A phenylalanine on a helix of the target, next to a loop bearing a histidine and an aspartate, was the landmark of this binding site. The target was an ATP-binding cassette domain-containing protein from Micrococcaceae, possibly a single domain of it, and the starting design was a 94-residue minibinder. All structures and binding effects described here were inferred by computation, and none was observed experimentally.

Target sequence: MNDLPTITTEKLCFSYADTDVLHDITLQLTPGSILGIAGPNGSGKSTLVSLLAGLQRPQRGEIQWRGAVALVVQRSQAPDSLPLTVREVVRMGTWRCHIPRRLADKRVATAMHRVGMQGLEDRPFHAMSGGQRQRTLLAQALVQNAPTLILDEPTTGLDKESRRRIYQEVVEEAARGRAVALVSHDFHGLAICDRVMLLEAGRIVPDTMSATA

Starting binder: MIKYNEETGFIYLSEEEIEELKKEIFEDSEILIVQFSGKTEDGKNVLMLVLGSFDVEPTLEQLEKLSKKFKENGYETEFYLLEDFTLAIVKEKK

A model of the two together, with the target as the first chain:
């Protein structure tokens, strides 16, 4: 098993304008492991996710990446008026992979099967249920074939069965060797994690690990 | 109550102790308990308990009973009430 972290931060700090959001965040994402990130609203979780995903740069501290990061967000930001099919949304994940079309098609088909969306490829994305849309976004992240998977509240607003299916796939991706970060307010989401950190007012409080009693 | 694993250096609750907490404090509730062990940056032992279920949250009275039980065993407890569950952070007293 590859033991090197896919993301390491060292005393990571960030502010919006003059408002401090994150203070001295040190963490690692390790292949095969799921790190849960919990905390109240306003604690800096979304900011931390954006920094880990490379969408923003820290003001102080360092982030080191070993490979690409796939990000699953709570909601697609695509306008409802766009006539996107499920297949097209999933394929967007391959756009920056620079791979042959045949391989991209295979990844799309495999990812759709893993998330239980096979047979719905040509259906309009915005006509899907909330759970189906979220599974489509998960498939979009899976086709990136990145060593790191970050999920930002991927199950909010979904029914129990939809949440269970998403969590099952997250566990399987970690078992395949991906490093996973999961931001969740859901008990069952935190229950699948190997470690959980609590983020409060931009700080880790306290640093914790899962126990095998 | 809270045990120490000599090999890992972490504190934990056995399965028997978790079942006892469910019966004594959360009586007939569907509350589930998942534990995570760790240490603070200055090396103190910490136990994080995730308390909840889809349909049931601990009452304030139940949280007070839990805090009292840990305090009697030398631990301080802080609670964080999140959308679908409660986190109990159990730390060694100093």
């Amino acid at each position: 098993m590859n033991d090197l972290p896919t993301i390491t931060t060292e005393k990571l700090c960030f502010s919006y304008a003059d408002t401090d959001v994150l203070h001295d965040i040190t963490l690692q994402l390790t292949p095969g492991s799921i790190l849960g990130i919990a905390g109240p609203n306003g604690s800096g979780k979304s900011t931390l996710v954006s920094l880990l995903a490379g969408l923003q740069r820290p003001q102080r501290g360092e982030i080191q990446w070993r490979g690409a990061v796939a990000l699953v967000v709570q909601r697609s930001q695509a306008p409802d008026s766009l006539p996107l099919t499920v297949r097209e949304v999933v394929r967007m994940g391959t756009w920056r992979c620079h791979i042959p079309r045949r391989l991209a098609d295979k990844r799309v088909a495999t990812a759709m099967h893993r998330v239980g969306m096979q047979g719905l490829e040509d259906r309009p994305f915005h006509a899907m249920s909330g759970g189906q849309r979220q599974r489509t976004l998960l498939a979009q992240a899976l086709v990136q074939n990145a060593p790191t998977l970050i999920l930002d509240e991927p199950t909010t607003g979904l029914d129990k069965e939809s949440r269970r299916r998403i969590y099952q796939e997250v566990v399987e991706e970690a078992a395949r060797g991906r490093a996973v970060a999961l931001v969740s307010h859901d008990f069952h989401g935190l229950a699948i994690c190997d470690r959980v950190m609590l983020l409060e007012a931009g700080r880790i409080v306290p640093d914790t690990m899962s126990a095998t009693a | 109550m809270i045990k120490y694993n000599e090999e890992t250096g972490f504190i934990y609750l056995s399965e028997e102790e978790i079942e006892e907490l469910k019966k004594e404090i959360f009586e007939d509730s569907e509350i589930l308990i998942v534990q995570f062990s760790g240490k603070t940056e200055d090396g103190k032992n910490v136990l994080m308990l995730v308390l909840g279920s889809f349909d049931v949250e601990p009452t304030l009275e139940q949280l007070e009973k839990l805090s009292k039980k840990f305090k009697e065993n030398g631990y301080e407890t802080e609670f964080y009430l999140l959308e679908d569950f409660t986190l109990a952070i159990v730390k060694e007293k100093k």

In the starting model, the binder's Leu32, Val34, Val50 and Phe85 gathered around that phenylalanine, the target's Phe187. Other strand residues covered the target's Val196, Leu198 and Pro206, while two binder loops reached its Lys160, Arg163 and His185. Each variant was made by mutating the template, meaning the best binder so far, and was compared with it.

## Variant 1: Leu82Arg

Leu82Arg weakened predicted binding relative to the template. Leu82, in a binder loop, had rested against the target's Gly39 and Pro40, and with arginine the complex could not be modelled reliably. Glycine and proline offer no countercharge, so this patch probably suited a nonpolar side chain better. The starting design remained the template.

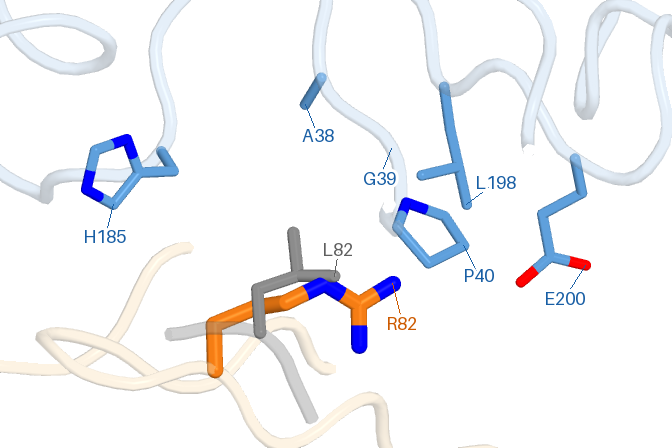
Leu82Arg near the target's Gly39, Pro40 and His185, with the old side chain in gray, the new one in orange and target residues in blue. Here and below, any dashes link polar atoms that lie close in one sampled model; the text counts only contacts that most of the models share.

## Variant 2: Asp55Phe

Compared with the template, the binder carrying Asp55Phe showed a loss of predicted affinity. The loop residue Asp55 had formed a salt bridge with the target's Lys160, which phenylalanine cannot do. The variant had no dependable binding geometry, but losing an acid beside a basic helix was a plausible cause. It was dropped.

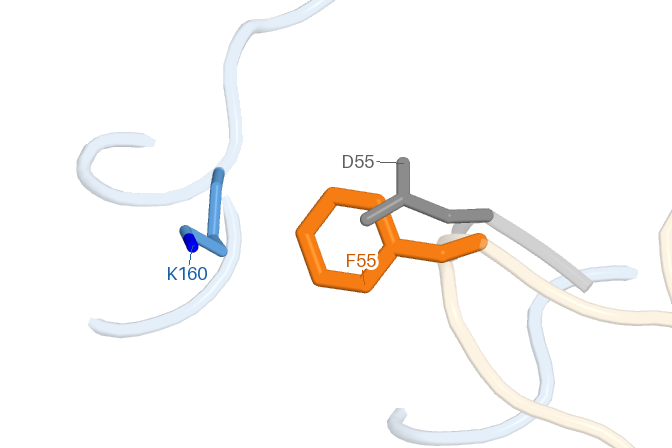
Asp55Phe beside the target's Lys160.

## Variant 3: Leu32Phe/Phe54Met/Asp55Trp

With Leu32Phe/Phe54Met/Asp55Trp introduced, computed affinity fell. In the template, Leu32 on strand 3 met the target's Phe187, and the Phe54 ring lay against its Lys160, Arg163 and His188. The mutations enlarged the first, took the ring from the second and again removed the Asp55 charge. The variant's placement was uncertain, no single mutation could be blamed, and none was kept.

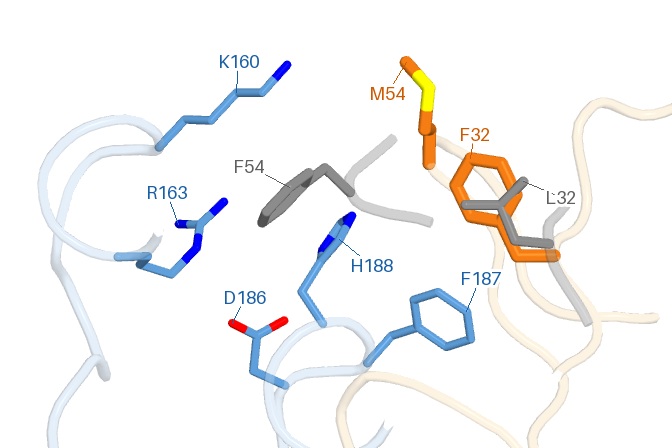
Phe54Met and Leu32Phe with the target's Lys160, Arg163, Phe187 and His188.

## Variant 4: Phe54Trp/Leu87Ile

For the Phe54Trp/Leu87Ile variant, predicted binding improved greatly. Trp54 kept the loop's contacts with the target's Lys160, Arg163 and His188 and added a hydrogen bond to His188. An indole offers a broad face to long basic side chains, as well as an NH donor that phenylalanine lacks.

On strand 6, Leu87 had only grazed the target's Ala38 and Leu198, whereas Ile87 sat firmly against Leu198. The binder's Val50 also gained the target's Leu190, and Tyr80 reached its Val205, suggesting a closer fit overall. Either mutation could have contributed, and both entered the template.

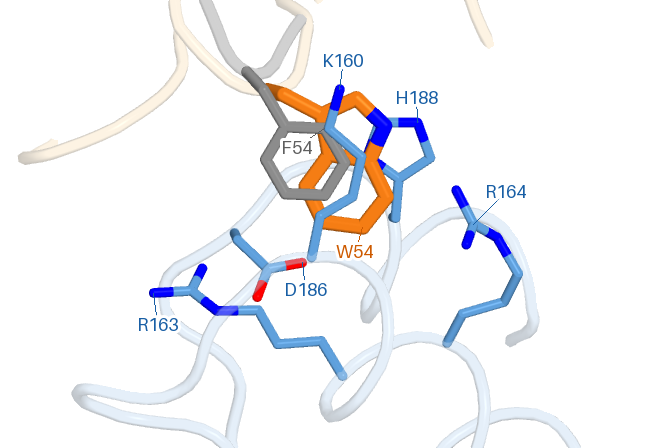
Phe54Trp among the target's Lys160, Arg163, Arg164 and His188.

## Variant 5: Val50Ile/Leu82Phe

Val50Ile/Leu82Phe left predicted binding about the same as the template's. Ile50, on strand 4, touched the target's Phe187 and Leu190 just as valine had. Phe82 retained the target's Gly39 and Pro40 and extended to its Leu198. Both positions apparently had room for a larger hydrophobic residue, but the pair brought no net benefit and was not adopted.

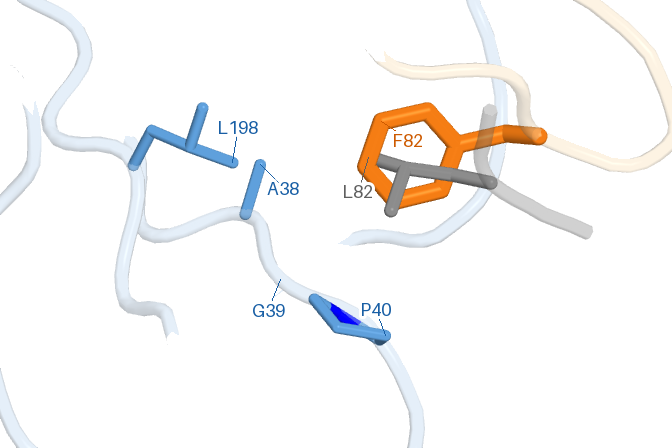
Leu82Phe with the target's Gly39, Pro40 and Leu198.

## Variant 6: Phe10Val/Phe36Trp/Ile87Ala

Against the template, the binder carrying Phe10Val/Phe36Trp/Ile87Ala showed a large loss of predicted affinity, and no convincing complex emerged. Phe10 had made no lasting target contact, but Phe36 on strand 3 had covered the target's Asp194, Arg195 and Val196, and Ile87 its Leu198. Tryptophan may have been too bulky, or alanine too short to preserve the packing. The template was retained.

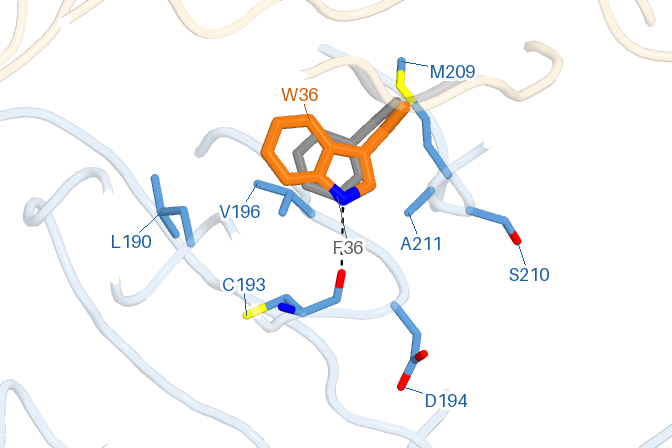
Phe36Trp near the target's Asp194, Val196, Met209 and Ser210.

## Variant 7: Gly38Lys

With Gly38Lys introduced, modelled affinity fell sharply. Gly38, on strand 3, had only brushed the target's Thr208, and the lysine variant could not be positioned with confidence. So light a contact did not explain the loss. Glycine may have allowed a close approach or a backbone shape that lysine could not, and it stayed in the template.

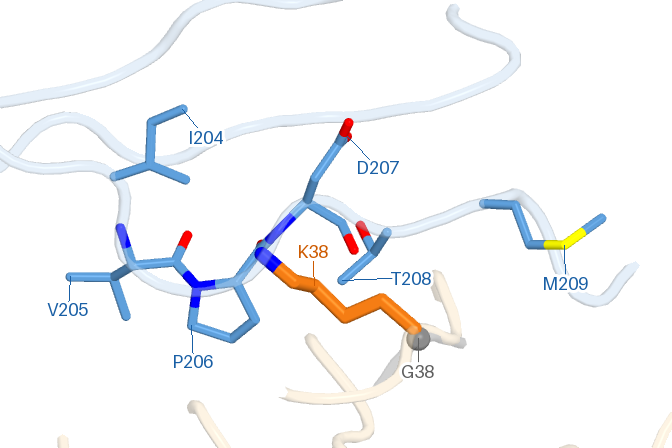
Gly38Lys, laid onto the template's pose, beside the target's Pro206, Asp207, Thr208 and Met209.

## Variant 8: Gly52Ala/Tyr80His/Phe85Leu

For the Gly52Ala/Tyr80His/Phe85Leu variant, predicted binding persisted essentially unchanged. Ala52 turned a marginal contact between strand 4 and the target's Phe187 into a firm one. His80, on strand 5, kept the target's Leu198 and hydrogen-bonded to its Glu200, but gave up Val205.

The loop residue Phe85 had spanned the target's Ala38, His185, Asp186, Phe187 and Leu190, of which leucine retained only His185. Trp54 also lost its His188 hydrogen bond and its contact with the target's Lys160 and Arg163. Gains and losses may have cancelled, and the template stood.

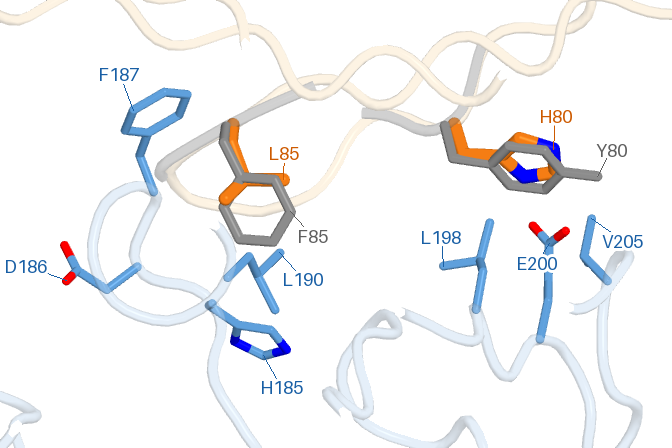
Phe85Leu and Tyr80His with the target's His185, Phe187, Leu198 and Glu200.

## Variant 9: Phe10Leu/Val50Thr/Leu51Asp

Phe10Leu/Val50Thr/Leu51Asp greatly weakened predicted binding relative to the template, leaving no trustworthy model of the complex. Threonine resembles valine in shape but would bring a hydroxyl to the target's nonpolar Phe187 and Leu190. Leu51 had been at the fringe of Phe187, and an aspartate there could have unsettled the binder's own strand. Phe10 had no regular target partner. The causes could not be separated, and the set was discarded.

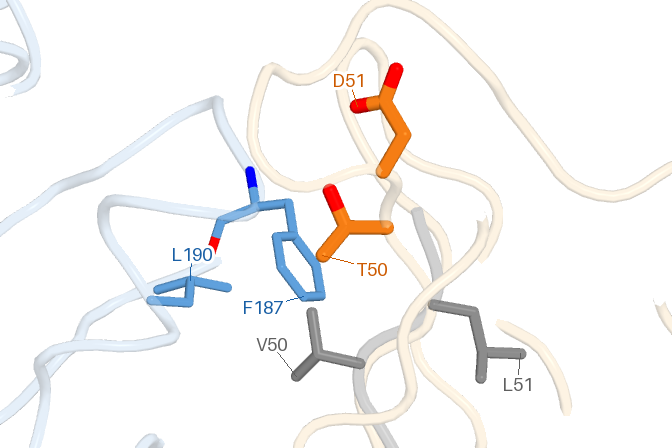
Val50Thr and Leu51Asp, laid onto the template's pose, near the target's Phe187 and Leu190.

## Variant 10: Phe36Tyr/Lys39Gln/Val50Thr

Compared with the template, the binder carrying Phe36Tyr/Lys39Gln/Val50Thr showed a steep loss of computed affinity. Its binding mode was unresolved. Lys39, on strand 3, had only skimmed the target's Asp207, while the other mutations added hydroxyls to side chains that had met its Val196 and Phe187. Burying unpaired polar groups could have been costly, although Val50Thr was never tested alone. Nothing was carried forward.

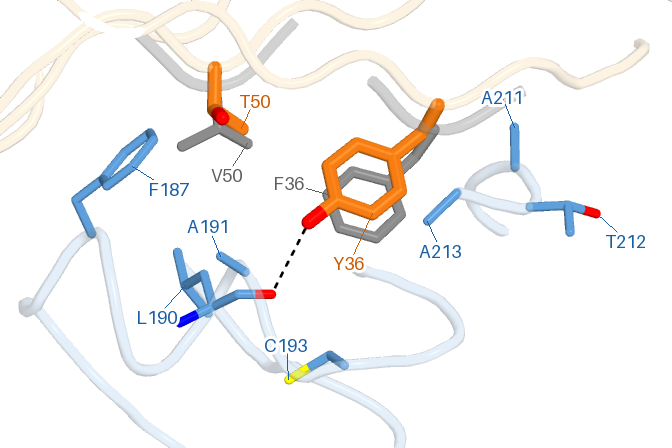
Phe36Tyr and Val50Thr with the target's Phe187, Leu190, Ala191 and Ala211.

## Variant 11: Ser37Trp/Val50Tyr/Phe85Thr

With Ser37Trp/Val50Tyr/Phe85Thr introduced, predicted affinity fell a long way, and no credible arrangement of the two proteins was found. Ser37, on strand 3, had lightly touched the target's Met209 and Ala211, and Val50 had fitted against its Phe187 and Leu190. Large rings at these positions may have held the surfaces apart. The effect of also removing the Phe85 ring could not be read from this combination, which was set aside.

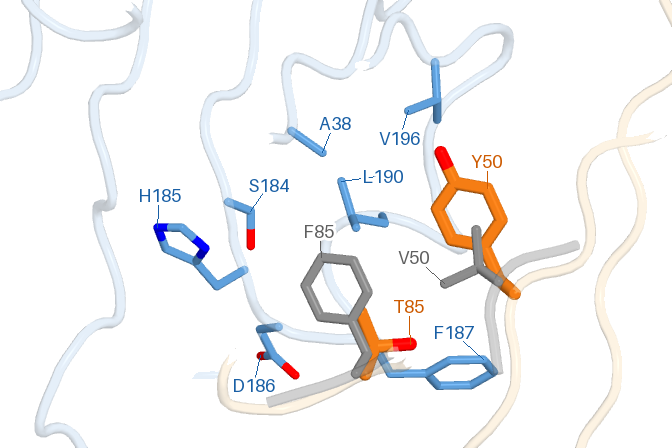
Phe85Thr and Val50Tyr with the target's His185, Asp186, Phe187 and Leu190.

## Variant 12: Leu51Tyr/Phe85Tyr

For the Leu51Tyr/Phe85Tyr variant, predicted binding deteriorated. Tyr51 stayed as peripheral to the target's Phe187 as leucine had been. Tyr85 gained a hydrogen bond to the backbone of the target's Ser184 but lost contact with Phe187. Elsewhere, Val50 parted from the target's Leu190, and Trp54 lost its Lys160 contact and His188 hydrogen bond. Accommodating the larger side chains may have shifted the binder, and the template was kept.

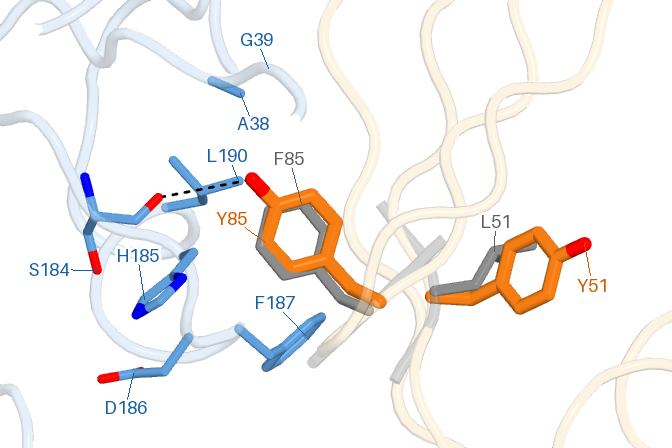
Phe85Tyr and Leu51Tyr with the target's Ser184, His185, Phe187 and Leu190.

## Variant 13: Phe85Ser

Phe85Ser improved predicted binding relative to the template. Serine gave up the ring's contacts with the target's Ala38 and Leu190 but stayed against its Asp186 and Phe187. It also hydrogen-bonded to the backbone of the target's His185 through both its side chain and its own backbone.

The binder's Gln35 and Phe36 gained contacts with the target's Thr212 and Ala211, respectively, and Tyr80 formed a hydrogen bond to its Glu200. A small polar residue apparently let the loops pair directly, which was worth more than the lost hydrophobic surface. This variant became the template.

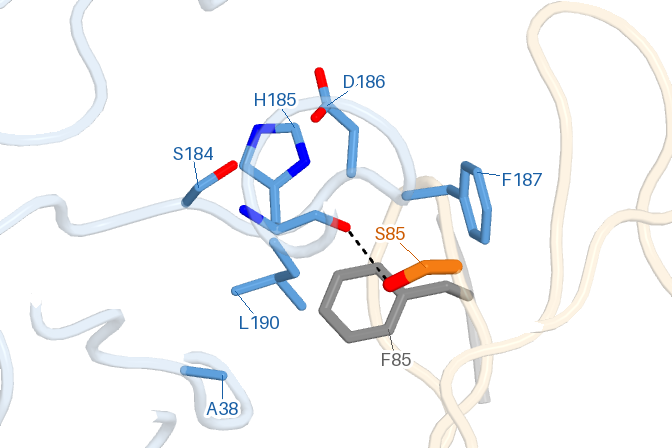
Phe85Ser beside the target's His185, Asp186 and Phe187.

## Variant 14: Ser53Asp/Asn73Glu/Asp84Asn

Compared with the template, the binder carrying Ser53Asp/Asn73Glu/Asp84Asn showed a gain in predicted affinity. On strand 4, Asp53 hydrogen-bonded to the target's His188, which serine had hardly reached. Asn84 gave up the aspartate's salt bridge to the target's Arg163 and its side-chain hydrogen bond to His185. It kept the backbone bond to His185 and added one to Phe187, and a neutral amide may have sat more easily beside the target's Asp186. Position 73, on helix 2, made no consistent target contact with either residue.

The binder's Asp55 switched its salt bridge from the target's Lys160 to Arg163, and Trp54 reached its Tyr167. Less favorably, Ser85 lost contact with the target's Asp186, and Glu83 came near its like-charged Glu153. The credit could not be divided, and all three mutations joined the template.

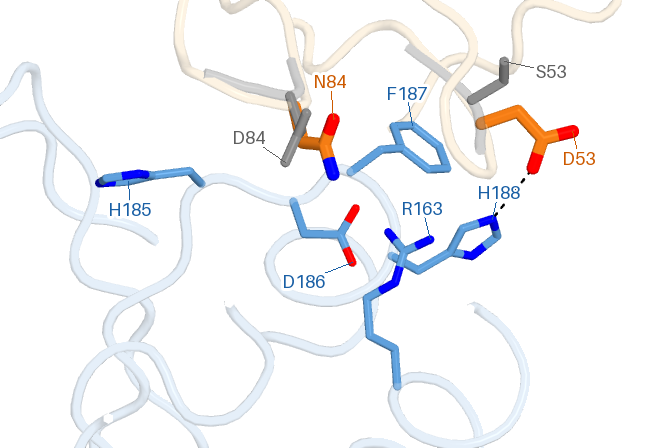
Asp84Asn and Ser53Asp with the target's Arg163, His185, Asp186, Phe187 and His188.

## Variant 15: Phe10Asn/Glu57Leu/Val90Ile

With Phe10Asn/Glu57Leu/Val90Ile introduced, computed affinity held steady. These positions, on strand 2, a loop and strand 6, had no stable target contacts before or after. The binder's Glu83 moved away from the target's Glu153 without an evident benefit, and the mutations were not retained.

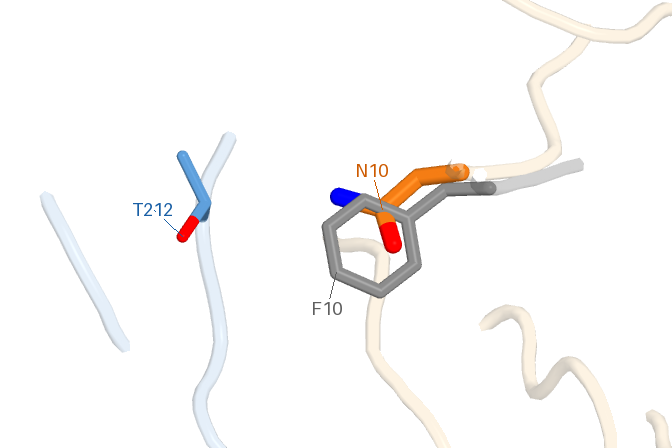
Phe10Asn near the target's Thr212.

## Variant 16: Ser85Tyr

For the Ser85Tyr variant, predicted binding worsened. Tyrosine spread over the target's His185, Asp186, Phe187 and Leu190 but lost serine's hydrogen bonds to the His185 backbone. The binder's Asn84 traded its backbone pairing with His185 for a side-chain bond, and Leu82 lost touch with that histidine. New contacts from Phe36 to the target's Asp194 and from Tyr80 to its Val205 did not compensate, nor did Glu83 leaving its Glu153. The ring probably obstructed close pairing of the loops, and Ser85 was kept.

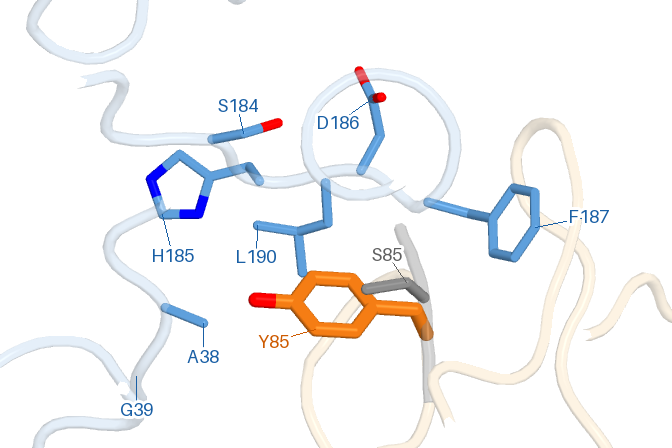
Ser85Tyr with the target's His185, Asp186, Phe187 and Leu190.

## Variant 17: Phe10Asn/Leu60Glu

Phe10Asn/Leu60Glu left predicted binding much as it was in the template. Neither position 10 nor position 60, on helix 2, engaged the target persistently in either design. The binder's Glu83 again drew away from the target's Glu153 with no apparent gain, and the template was unchanged.

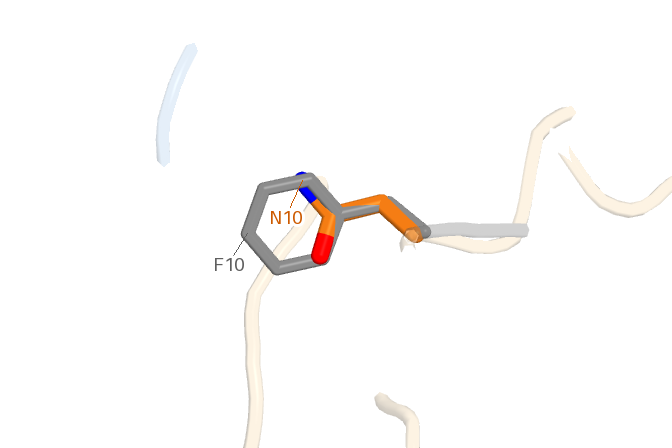
Phe10Asn, with no target residue close enough to be drawn.

## The resulting design

The best design overall was variant 14, carrying Ser53Asp/Phe54Trp/Asn73Glu/Asp84Asn/Phe85Ser/Leu87Ile. It was predicted to bind far better than the starting design, and its interface was modelled with confidence.

Final binder: MIKYNEETGFIYLSEEEIEELKKEIFEDSEILIVQFSGKTEDGKNVLMLVLGDWDVEPTLEQLEKLSKKFKEEGYETEFYLLENSTIAIVKEKK

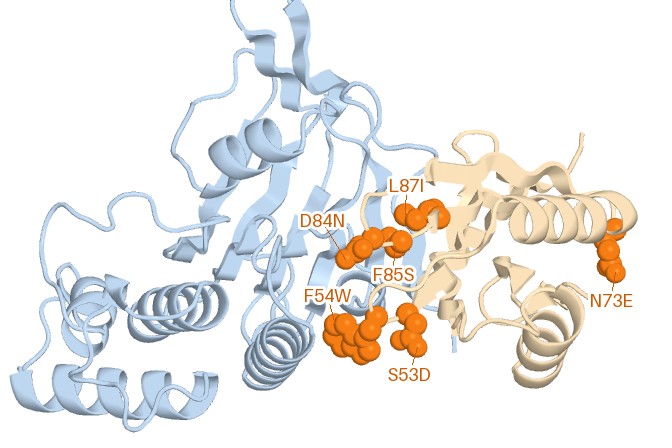
The whole final complex, with the target in pale blue, the binder in pale orange and the side chains that differ from the start as orange spheres.

## What the target wanted

The predictions favored a nonpolar binder sheet, with Leu32, Val34 and Val50 around the target's Phe187, and Phe36, Val46, Met48 and Ile89 over its Val196, Leu198, Pro206 and Met209. Nearby, Tyr80 combined packing against the target's Leu198 with a hydrogen bond to its Glu200, and a hydrophobic residue at position 82 suited its Gly39.

At the target's His185 loop, the models preferred backbone pairing, supplied by a small polar Ser85 with Asn84 beside it. Toward the target's Lys160, Arg163 and His188, they favored Trp54 flanked by the acids Asp53 and Asp55, although only position 55 was tested alone.

The single mutations argued against arginine at binder position 82, lysine at 38, phenylalanine at 55 and tyrosine at 85. Polar or much larger residues at 50, and larger rings at 36, appeared only in combinations predicted to bind far worse, so they warranted caution. Variants confined to positions away from the interface made no appreciable predicted difference.